Nanobody designs against a polyhydroxyalkanoic acid synthase

The binder covers a largely hydrophobic, mostly helical patch on polyhydroxyalkanoic acid synthase from Gammaproteobacteria. Leucine, phenylalanine and isoleucine side chains make up much of this surface, which also takes in short stretches of strand and loop, two arginines and a glutamate.

Target sequence, possibly one domain of the protein: MAKISLTRAHQLGGAEVHRRVDALAQKLVTRFGGHYQWHDAAVRYQRAGGVDAVIECGAENIRIDVTLGPLAGFLRDTIERELNAALDSHLGG

Starting nanobody, 125 residues: QVQLVESGGGVVQTGDSLMLSCTVSGHTSNIFSMGWFRQTPRKQREFVAAINVRSGPTIYGNSVKGRFTVSRDNAKNMVYLRMNSLKPEDTAVYFCAVLVVPDEDPEGILFKIYWGQGTQVTVSS

Predicted starting complex, target first:
């Protein structure tokens, strides 16, 4: 199993980070299928094909932990680069 | 779209060897990786083996490492699973799966996985 762990600082309020993470999770479901659920300040996104992501919304940072199934594990480096880009885009500004 | 057909399943005895084959047809140029999974009556699919069909690396589940070998014939778009030293615990429906990365998404975030129908392997005592 391939794993990706990323952390990003933010200066958003709790409600704003929740909204942005929820919008990201909704976009993932719309584009790739799967489902997500909130548990306290974290969202867990799961889709067929072995993608399991947990996004924890901290007061000053967001932590993303992704577990990739064996077929997708060969794409780990590519997916990590895309996650970094998405975090920069959605948490910037 | 791709289509997958498994073959080679059957009933064998403990200690036997068996080779499964998976034929992939359709738009095969975008295949990135292929693998084998198995499912027992509790409906949890267990990872068995996978291969990056473009570059060659393989990975195996812990319960089959050293006994099973995954390989691919690129010219025929086939993937194989050689199963040696079979045990009753290997009894399962074996599924072939392929991961496809569309040309429109070279970063691979839009990958899709296609599954075969499965083939039964039964290992008798």
């Amino acid at each position: 199993m391939a794993k990706i762990s990323l952390t990003r600082a933010h200066q958003l309020g709790g409600a704003e980070v929740h909204r942005r993470v929820d919008a990201l999770a909704q976009k993932l479901v719309t584009r790739f299928g799967g489902h997500y659920q909130w548990h306290d300040a974290a969202v867990r996104y799961q889709r067929a094909g072995g993608v399991d992501a947990v996004i924890e919304c901290g007061a000053e940072n967001i932590r993303i932990d992704v577990t990739l199934g064996p077929l997708a594990g060969f794409l780990r480096d590519t997916i990590e680069r895309e996650l970094n880009a998405a975090l920069d885009s959605h948490l910037g500004g | 779209q791709v289509q997958l057909v498994e073959s080679g399943g059957g009933v064998v005895q403990t200690g036997d060897s068996l080779m499964l084959s998976c034929t992939v047809s359709g738009h095969t140029s975008n295949i990135f990786s292929m693998g084998w999974f198995r499912q027992t009556p509790r409906k949890q699919r267990e990872f068995v083996a996978a291969i990056n069909v473009r570059s060659g690396p393989t990975i195996y589940g812990n319960s089959v490492k050293g006994r099973f070998t995954v390989s691919r014939d690129n010219a025929k778009n086939m993937v194989y699973l050689r199963m040696n030293s079979l045990k009753p615990e290997d009894t399962a429906v074996y599924f072939c799966a392929v991961l496809v990365v569309p040309d429109e998404d070279p970063e691979g975030i839009l990958f899709k996985i296609y599954w075969g129908q499965g083939t039964q392997v039964t290992v008798s005592s």

Numbering runs sequentially along each chain and follows no antibody scheme. Every structure and binding outcome here is computed, and none is measured.

At the start, binder CDR1, CDR2 and framework residues F37 and F47 gather around target P70, L71, F74 and L75. CDR3 stretches from target L71 across to R31, F32, R47 and E82. Each design applies its edits, always on the binder, to the running best.

1. F111L changes a CDR3 residue that contacts target R47, V51, A72, L75 and I79 and hydrogen bonds to R47 through its backbone. In the prediction, the variant behaves as a compromised binder, and the edit is dropped. Leucine keeps the hydrogen bond but reaches only target R47 and L75, and binder L99 loses target L75. The larger ring probably spans this hydrophobic surface better.

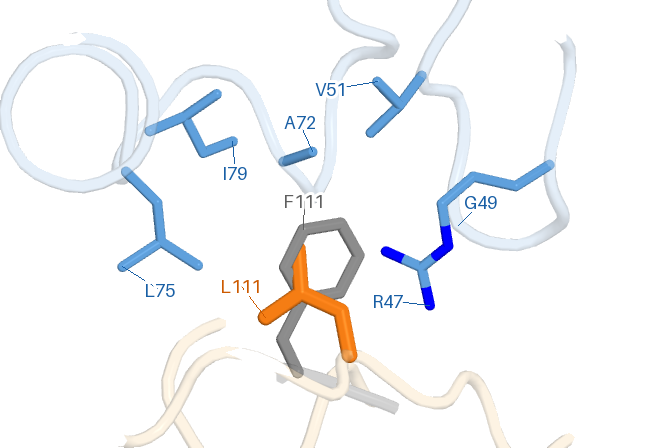
F111L, with the old side chain in gray, the new one in orange and target R47, G49, V51, A72, L75 and I79 in blue. Throughout, dashed lines are the polar contacts of just the one model drawn; the description keeps to bonds found in a majority of the models.

2. L110N replaces a CDR3 leucine lying against target R31 and F32. The variant's predicted binding outperforms the starting design, making it the running best. Asparagine keeps only target F32, while binder F111 gains target G49 and binder V101 loses target L75. The contacts do not clearly explain the gain, though a polar group may suit the charged surroundings of target R31.

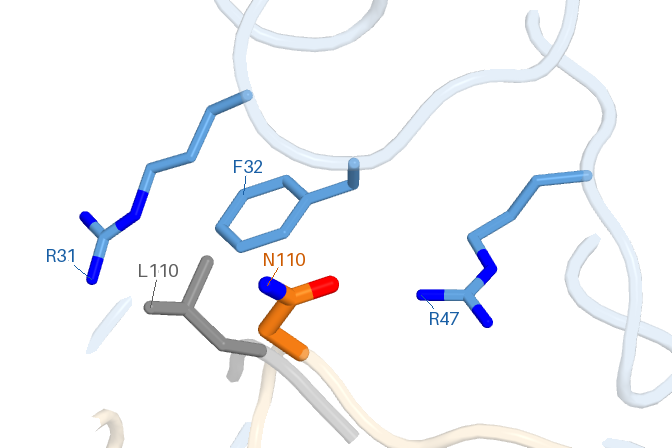
L110N beside target R31, F32 and R47.

3. G35E/T58K/F111Y alters all three CDRs. Binder G35 grazes target L71, T58 has no lasting contact, and F111 sits against target R47, G49, A72 and L75. Under these edits, the interface is predicted to become far weaker, and they are discarded. No reliable pose emerges. A glutamate or a tyrosine hydroxyl may be hard to bury here, but the effects cannot be separated.

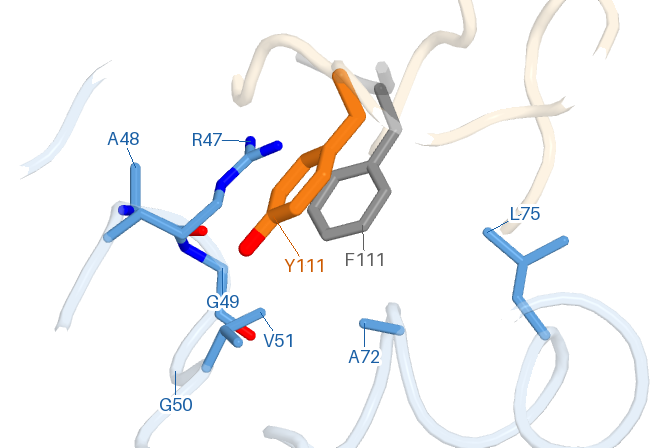
F111Y, with the variant laid onto the earlier design's pose, near target R47, G49, V51, A72 and L75.

4. N52R lengthens a CDR2 residue that rests on target F74. The variant is predicted to perform worse than the running best, so N52 stays. Arginine still meets target F74 but finds no new partner, and binder F37 loses target P70. A long, charged side chain may disturb how the nanobody seats on this nonpolar stretch.

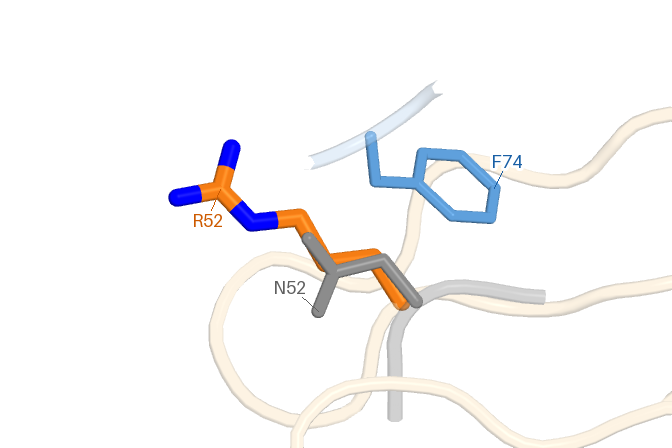
N52R beside target F74.

5. G108S adds a side chain to a CDR3 glycine that only brushes target L75. The predicted outcome is essentially no change in affinity, and the running best stands. Serine brushes the same residue, and binder I109 picks up target T78. There seems to be room for serine, with no evident benefit from this edit alone.

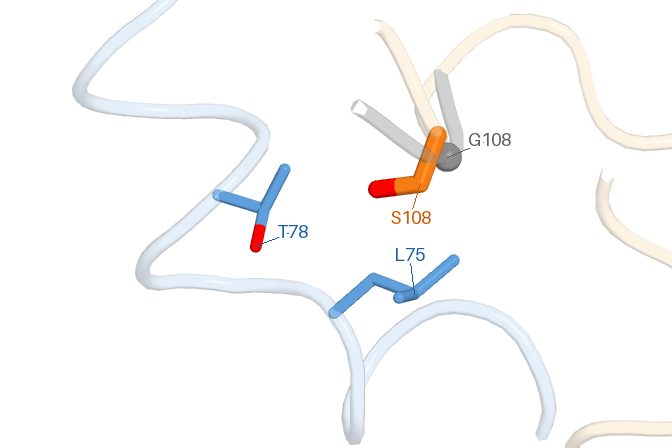
G108S with target L75 and T78.

6. I109D changes a CDR3 residue that, in the running best, touches target F32, I79 and E82 and bonds through its backbone to target R47. Put simply, the binder is expected to stick far less tightly, and the edit is dropped. Aspartate holds no stable contact, and binder F111 loses target A72. A negative charge is probably costly among nonpolar side chains and close to target E82.

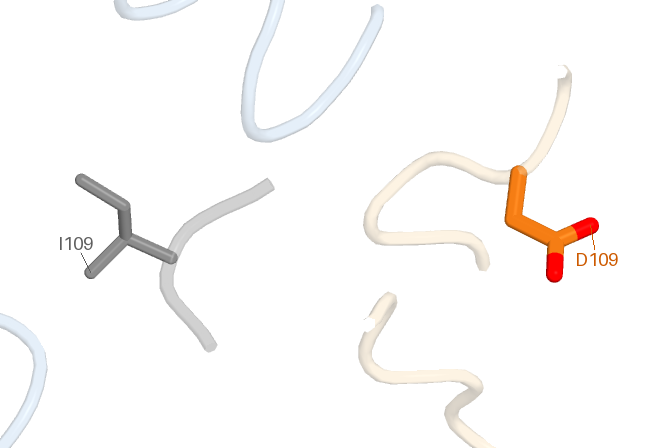
I109D, with the old binder laid onto the new pose and no target residue close enough to draw.

7. N52S/E107D/F111T shortens three side chains. Binder N52 touches target F74, E107 lies against the like-charged target E82, and F111 covers target R47, G49, A72 and L75. The modelled variant behaves as a severely compromised binder and is set aside. Its position on the target is uncertain. Losing the ring is a plausible cause, given F111L, but the other edits may contribute.

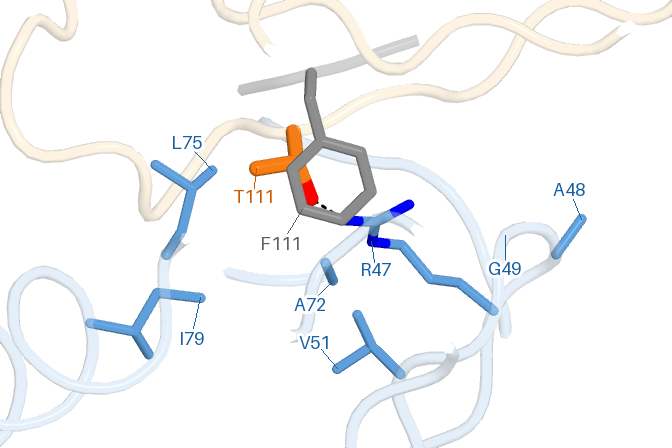
F111T with target R47, A48, G49, V51, A72, L75 and I79.

8. L99F enlarges a CDR3 residue nestled against target L71, A72 and L75. The variant's predicted binding underperforms the running best by a wide margin, so L99 stays. No dependable pose is found. Both side chains are hydrophobic, which suggests that the rigid ring is the wrong size or shape for the space against this helix.

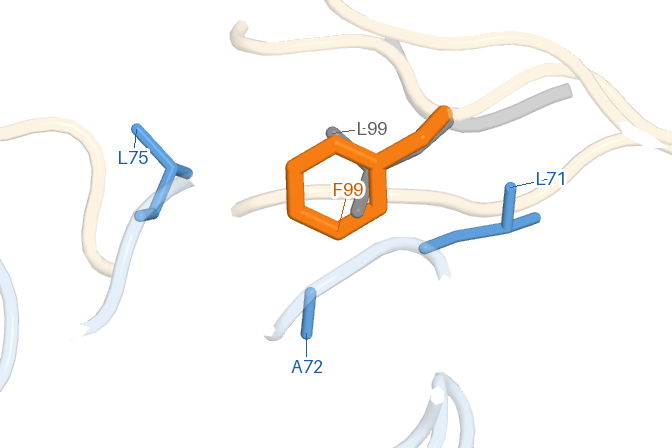
L99F with target L71, A72 and L75.

9. S33I/V98I/I113R edits three binder residues around target L71. S33 hydrogen bonds to its backbone and touches target F74, V98 grazes it, and I113 contacts both it and target G49. Under these edits, the computed interface becomes far weaker, and none is kept. The binder cannot be placed with confidence. Added bulk or charge around target L71 may be responsible, though no edit is isolated.

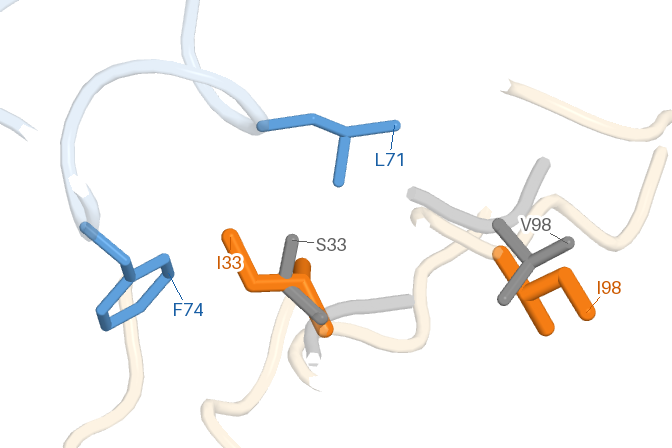
S33I and V98I with target L71 and F74.

10. K112E reverses the charge of a CDR3 residue with no persistent target contact. The variant is predicted to perform on par with the running best, which stays as it is. Glutamate also finds no partner. Although it lies between two interface residues, this side chain probably faces solvent.

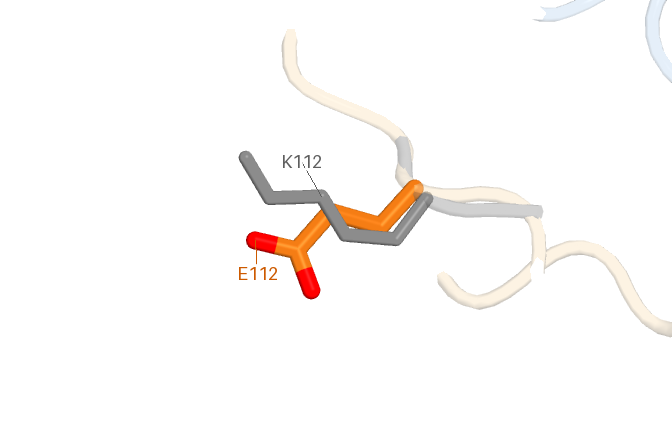
K112E, with no target residue close enough to draw.

11. S33G removes the CDR1 side chain that bonds to the backbone of target L71 and touches target F74. The predicted outcome is about the same affinity, and the edit is not carried forward. Glycine only skims both residues. Binder F32 loses target F74 and binder L99 loses target A72, while binder V101 regains target L75. The serine hydrogen bond appears dispensable.

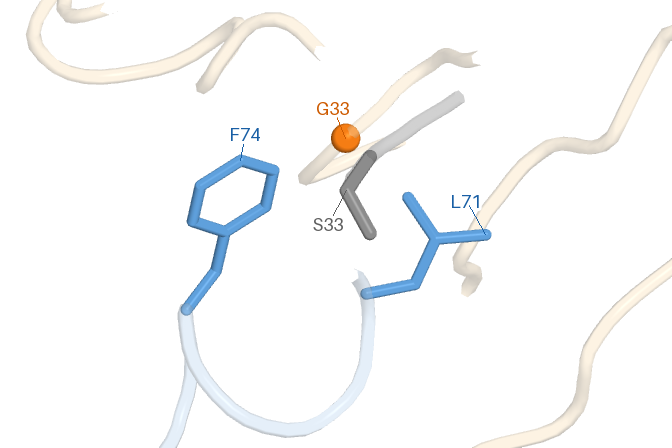
S33G with target L71 and F74.

12. S33V/E107T/G108S combines edits in CDR1 and CDR3. Binder S33 meets target L71 and F74, E107 sits against target E82, and G108 brushes target L75. This binder is expected to stick more tightly, and it becomes the running best. V33 rests on target L71 and F74, and T107 hydrogen bonds to target R31 while still touching E82. S108 contacts target T78 and bonds to target E82 through both side chain and backbone, and the backbone of binder I109 bonds to E82 as well. Binder F32 loses target F74 and L75. Removing a repelling charge may let the loop settle around the target glutamate, but the credit belongs to the set, and G108S alone made little difference.

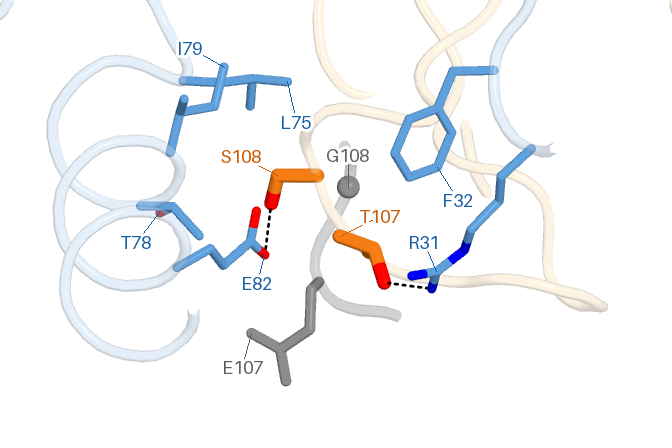
E107T and G108S with target R31, F32, L75, T78, I79 and E82.

13. T107E/I109V/N110M reworks the same loop. Binder T107 engages target R31 and E82, and N110 touches target F32. Binder I109 contacts target F32, V51 and I79, with backbone bonds to R47 and E82. In the prediction, the variant behaves as a poorer binder, and it is dropped. E107 disengages, V109 only skims target T30 through G33, and binder D105 loses a salt bridge to target R31. M110 spreads over target R31, F32, T78 and I79 and pairs backbones with R31. The loop seems to rearrange, giving up more than the methionine recovers.

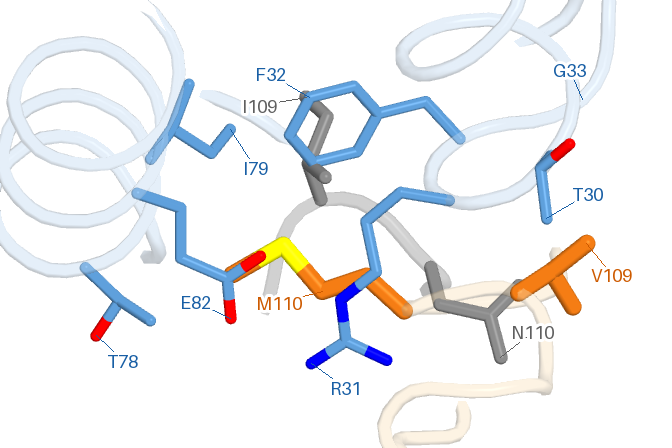
N110M and I109V with target T30, R31, F32, G33, T78, I79 and E82.

14. D103E lengthens an acidic CDR3 residue that has no regular partner on the target. The variant's predicted binding parallels the running best, and D103 is retained. Glutamate makes no stable contact either, so this conservative change probably leaves the interface undisturbed.

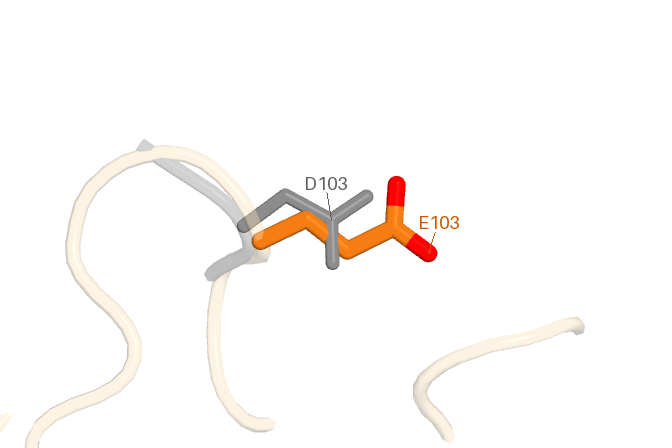
D103E, with no target residue near enough to show.

15. I51P/L99R/S108N spans CDR2 and CDR3. Binder I51 grazes target F74, L99 sits against target L71, A72 and L75, and S108 touches target T78 and bonds to E82. Under these edits, the interface is predicted to become far weaker, and the running best stands. No trustworthy pose results. Arginine in a hydrophobic site is a likely cause, although proline could distort the CDR2 backbone and asparagine could upset the bonds to target E82.

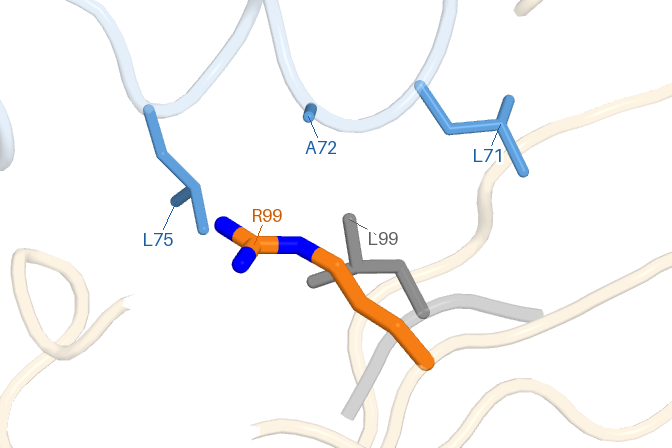
L99R, with the variant laid onto the earlier design's pose, near target L71, A72 and L75.

16. I51V/N52T/T107E changes binder I51, which grazes target F74, N52, which rests on that ring, and T107, which engages target R31 and E82. The variant is predicted to perform worse than the running best and is not kept. Binder V51 makes no lasting contact, T52 keeps target F74, and binder F32 and P57 join it there. However, E107 only brushes target E82, the S108 backbone bond to E82 disappears, and binder V33 and L99 lose target L71 and A72, respectively. Both designs that restore E107 fall behind, which fits charge repulsion, though neither isolates it.

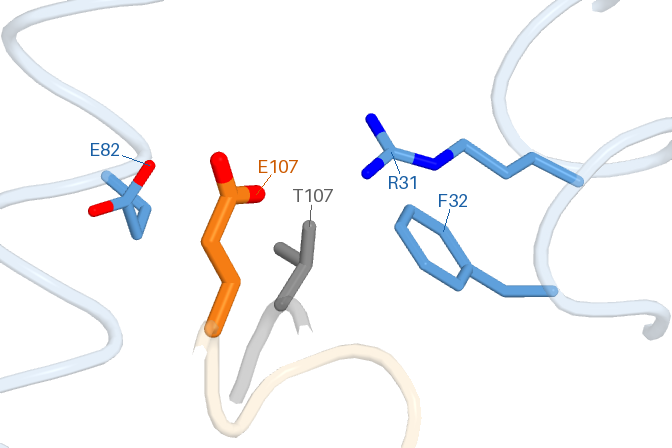
T107E with target R31, F32 and E82.

17. N110F puts an aromatic ring at a CDR3 position that touches target F32. The predicted outcome is a loss of affinity, so N110 stays. The ring keeps that contact, and binder F32 and I109 gain some packing. Binder S108, however, loses its hydrogen bonds to target E82, and L99 loses target A72. Together with L110N and the design carrying M110, this suggests that hydrophobic bulk here hinders the loop's best arrangement.

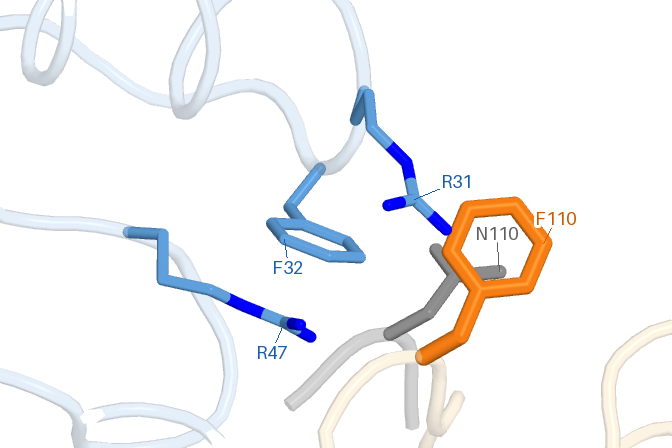
N110F with target R31, F32 and R47.

18. I109A trims a CDR3 residue that contacts target F32, V51 and I79 and bonds through its backbone to target R47 and E82. Put simply, the binder is predicted to stick more tightly, and the edit is kept. Alanine retains target F32 and the backbone bonds. Binder F111 gains target I79 and loses L75, and the S108 side chain no longer bonds to target E82. The smaller residue may give F111 room to settle. Size is not the whole explanation, since aspartate and the design carrying valine both fall behind, and both lose those backbone bonds.

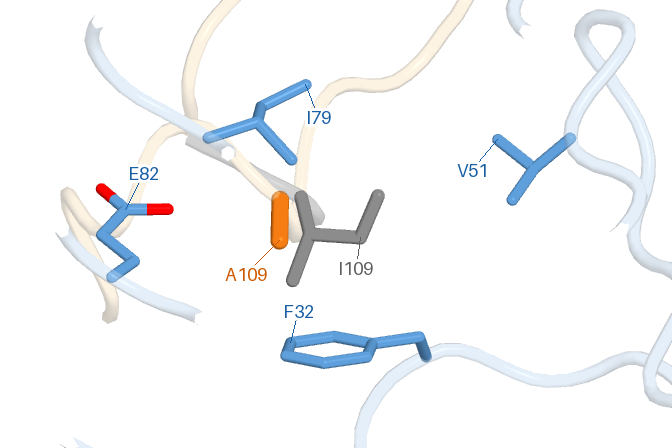
I109A with target F32, V51, I79 and E82.

Design 18 is the best overall and carries S33V/E107T/G108S/I109A/L110N. It is predicted to bind far better than the start, and its interface is modelled with confidence.

Final sequence: QVQLVESGGGVVQTGDSLMLSCTVSGHTSNIFVMGWFRQTPRKQREFVAAINVRSGPTIYGNSVKGRFTVSRDNAKNMVYLRMNSLKPEDTAVYFCAVLVVPDEDPTSANFKIYWGQGTQVTVSS

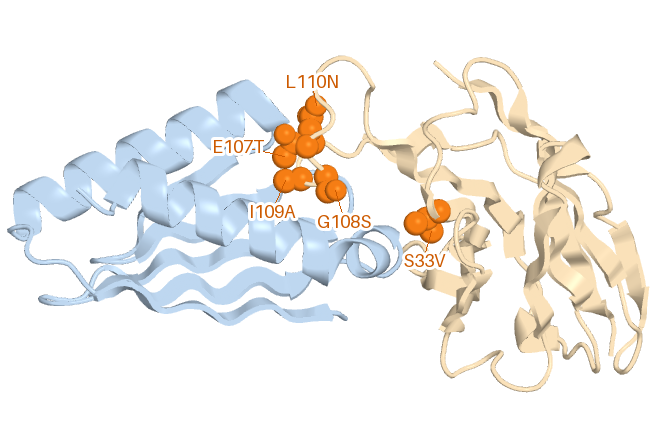
The whole final complex, with the target in pale blue, the binder in pale orange and the side chains that differ from the start as orange spheres.

The predictions favor a closely fitted hydrophobic center, with binder L99 against target L71, A72 and L75, and binder F111 against target R47, G49, V51, A72 and I79. Around it, binder F37, F47, A50, N52, I59 and I113 cover target P70, L71 and F74. Binder position 33 accepts glycine or serine and holds valine in the best design.

Near target R31, F32 and E82, the predictions favor small, uncharged residues at binder positions 107 to 110. Here threonine, serine, alanine and asparagine accompany backbone hydrogen bonds to target R47 and E82, while binder D105 and T107 engage target R31. The edits tried at binder positions 103 and 112 make little predicted difference.

The predictions disfavor phenylalanine at binder position 99, leucine at 111, arginine at 52, aspartate at 109 and large hydrophobic residues at 110. An acid at 107 also looks unfavorable, though that evidence comes only from combined edits.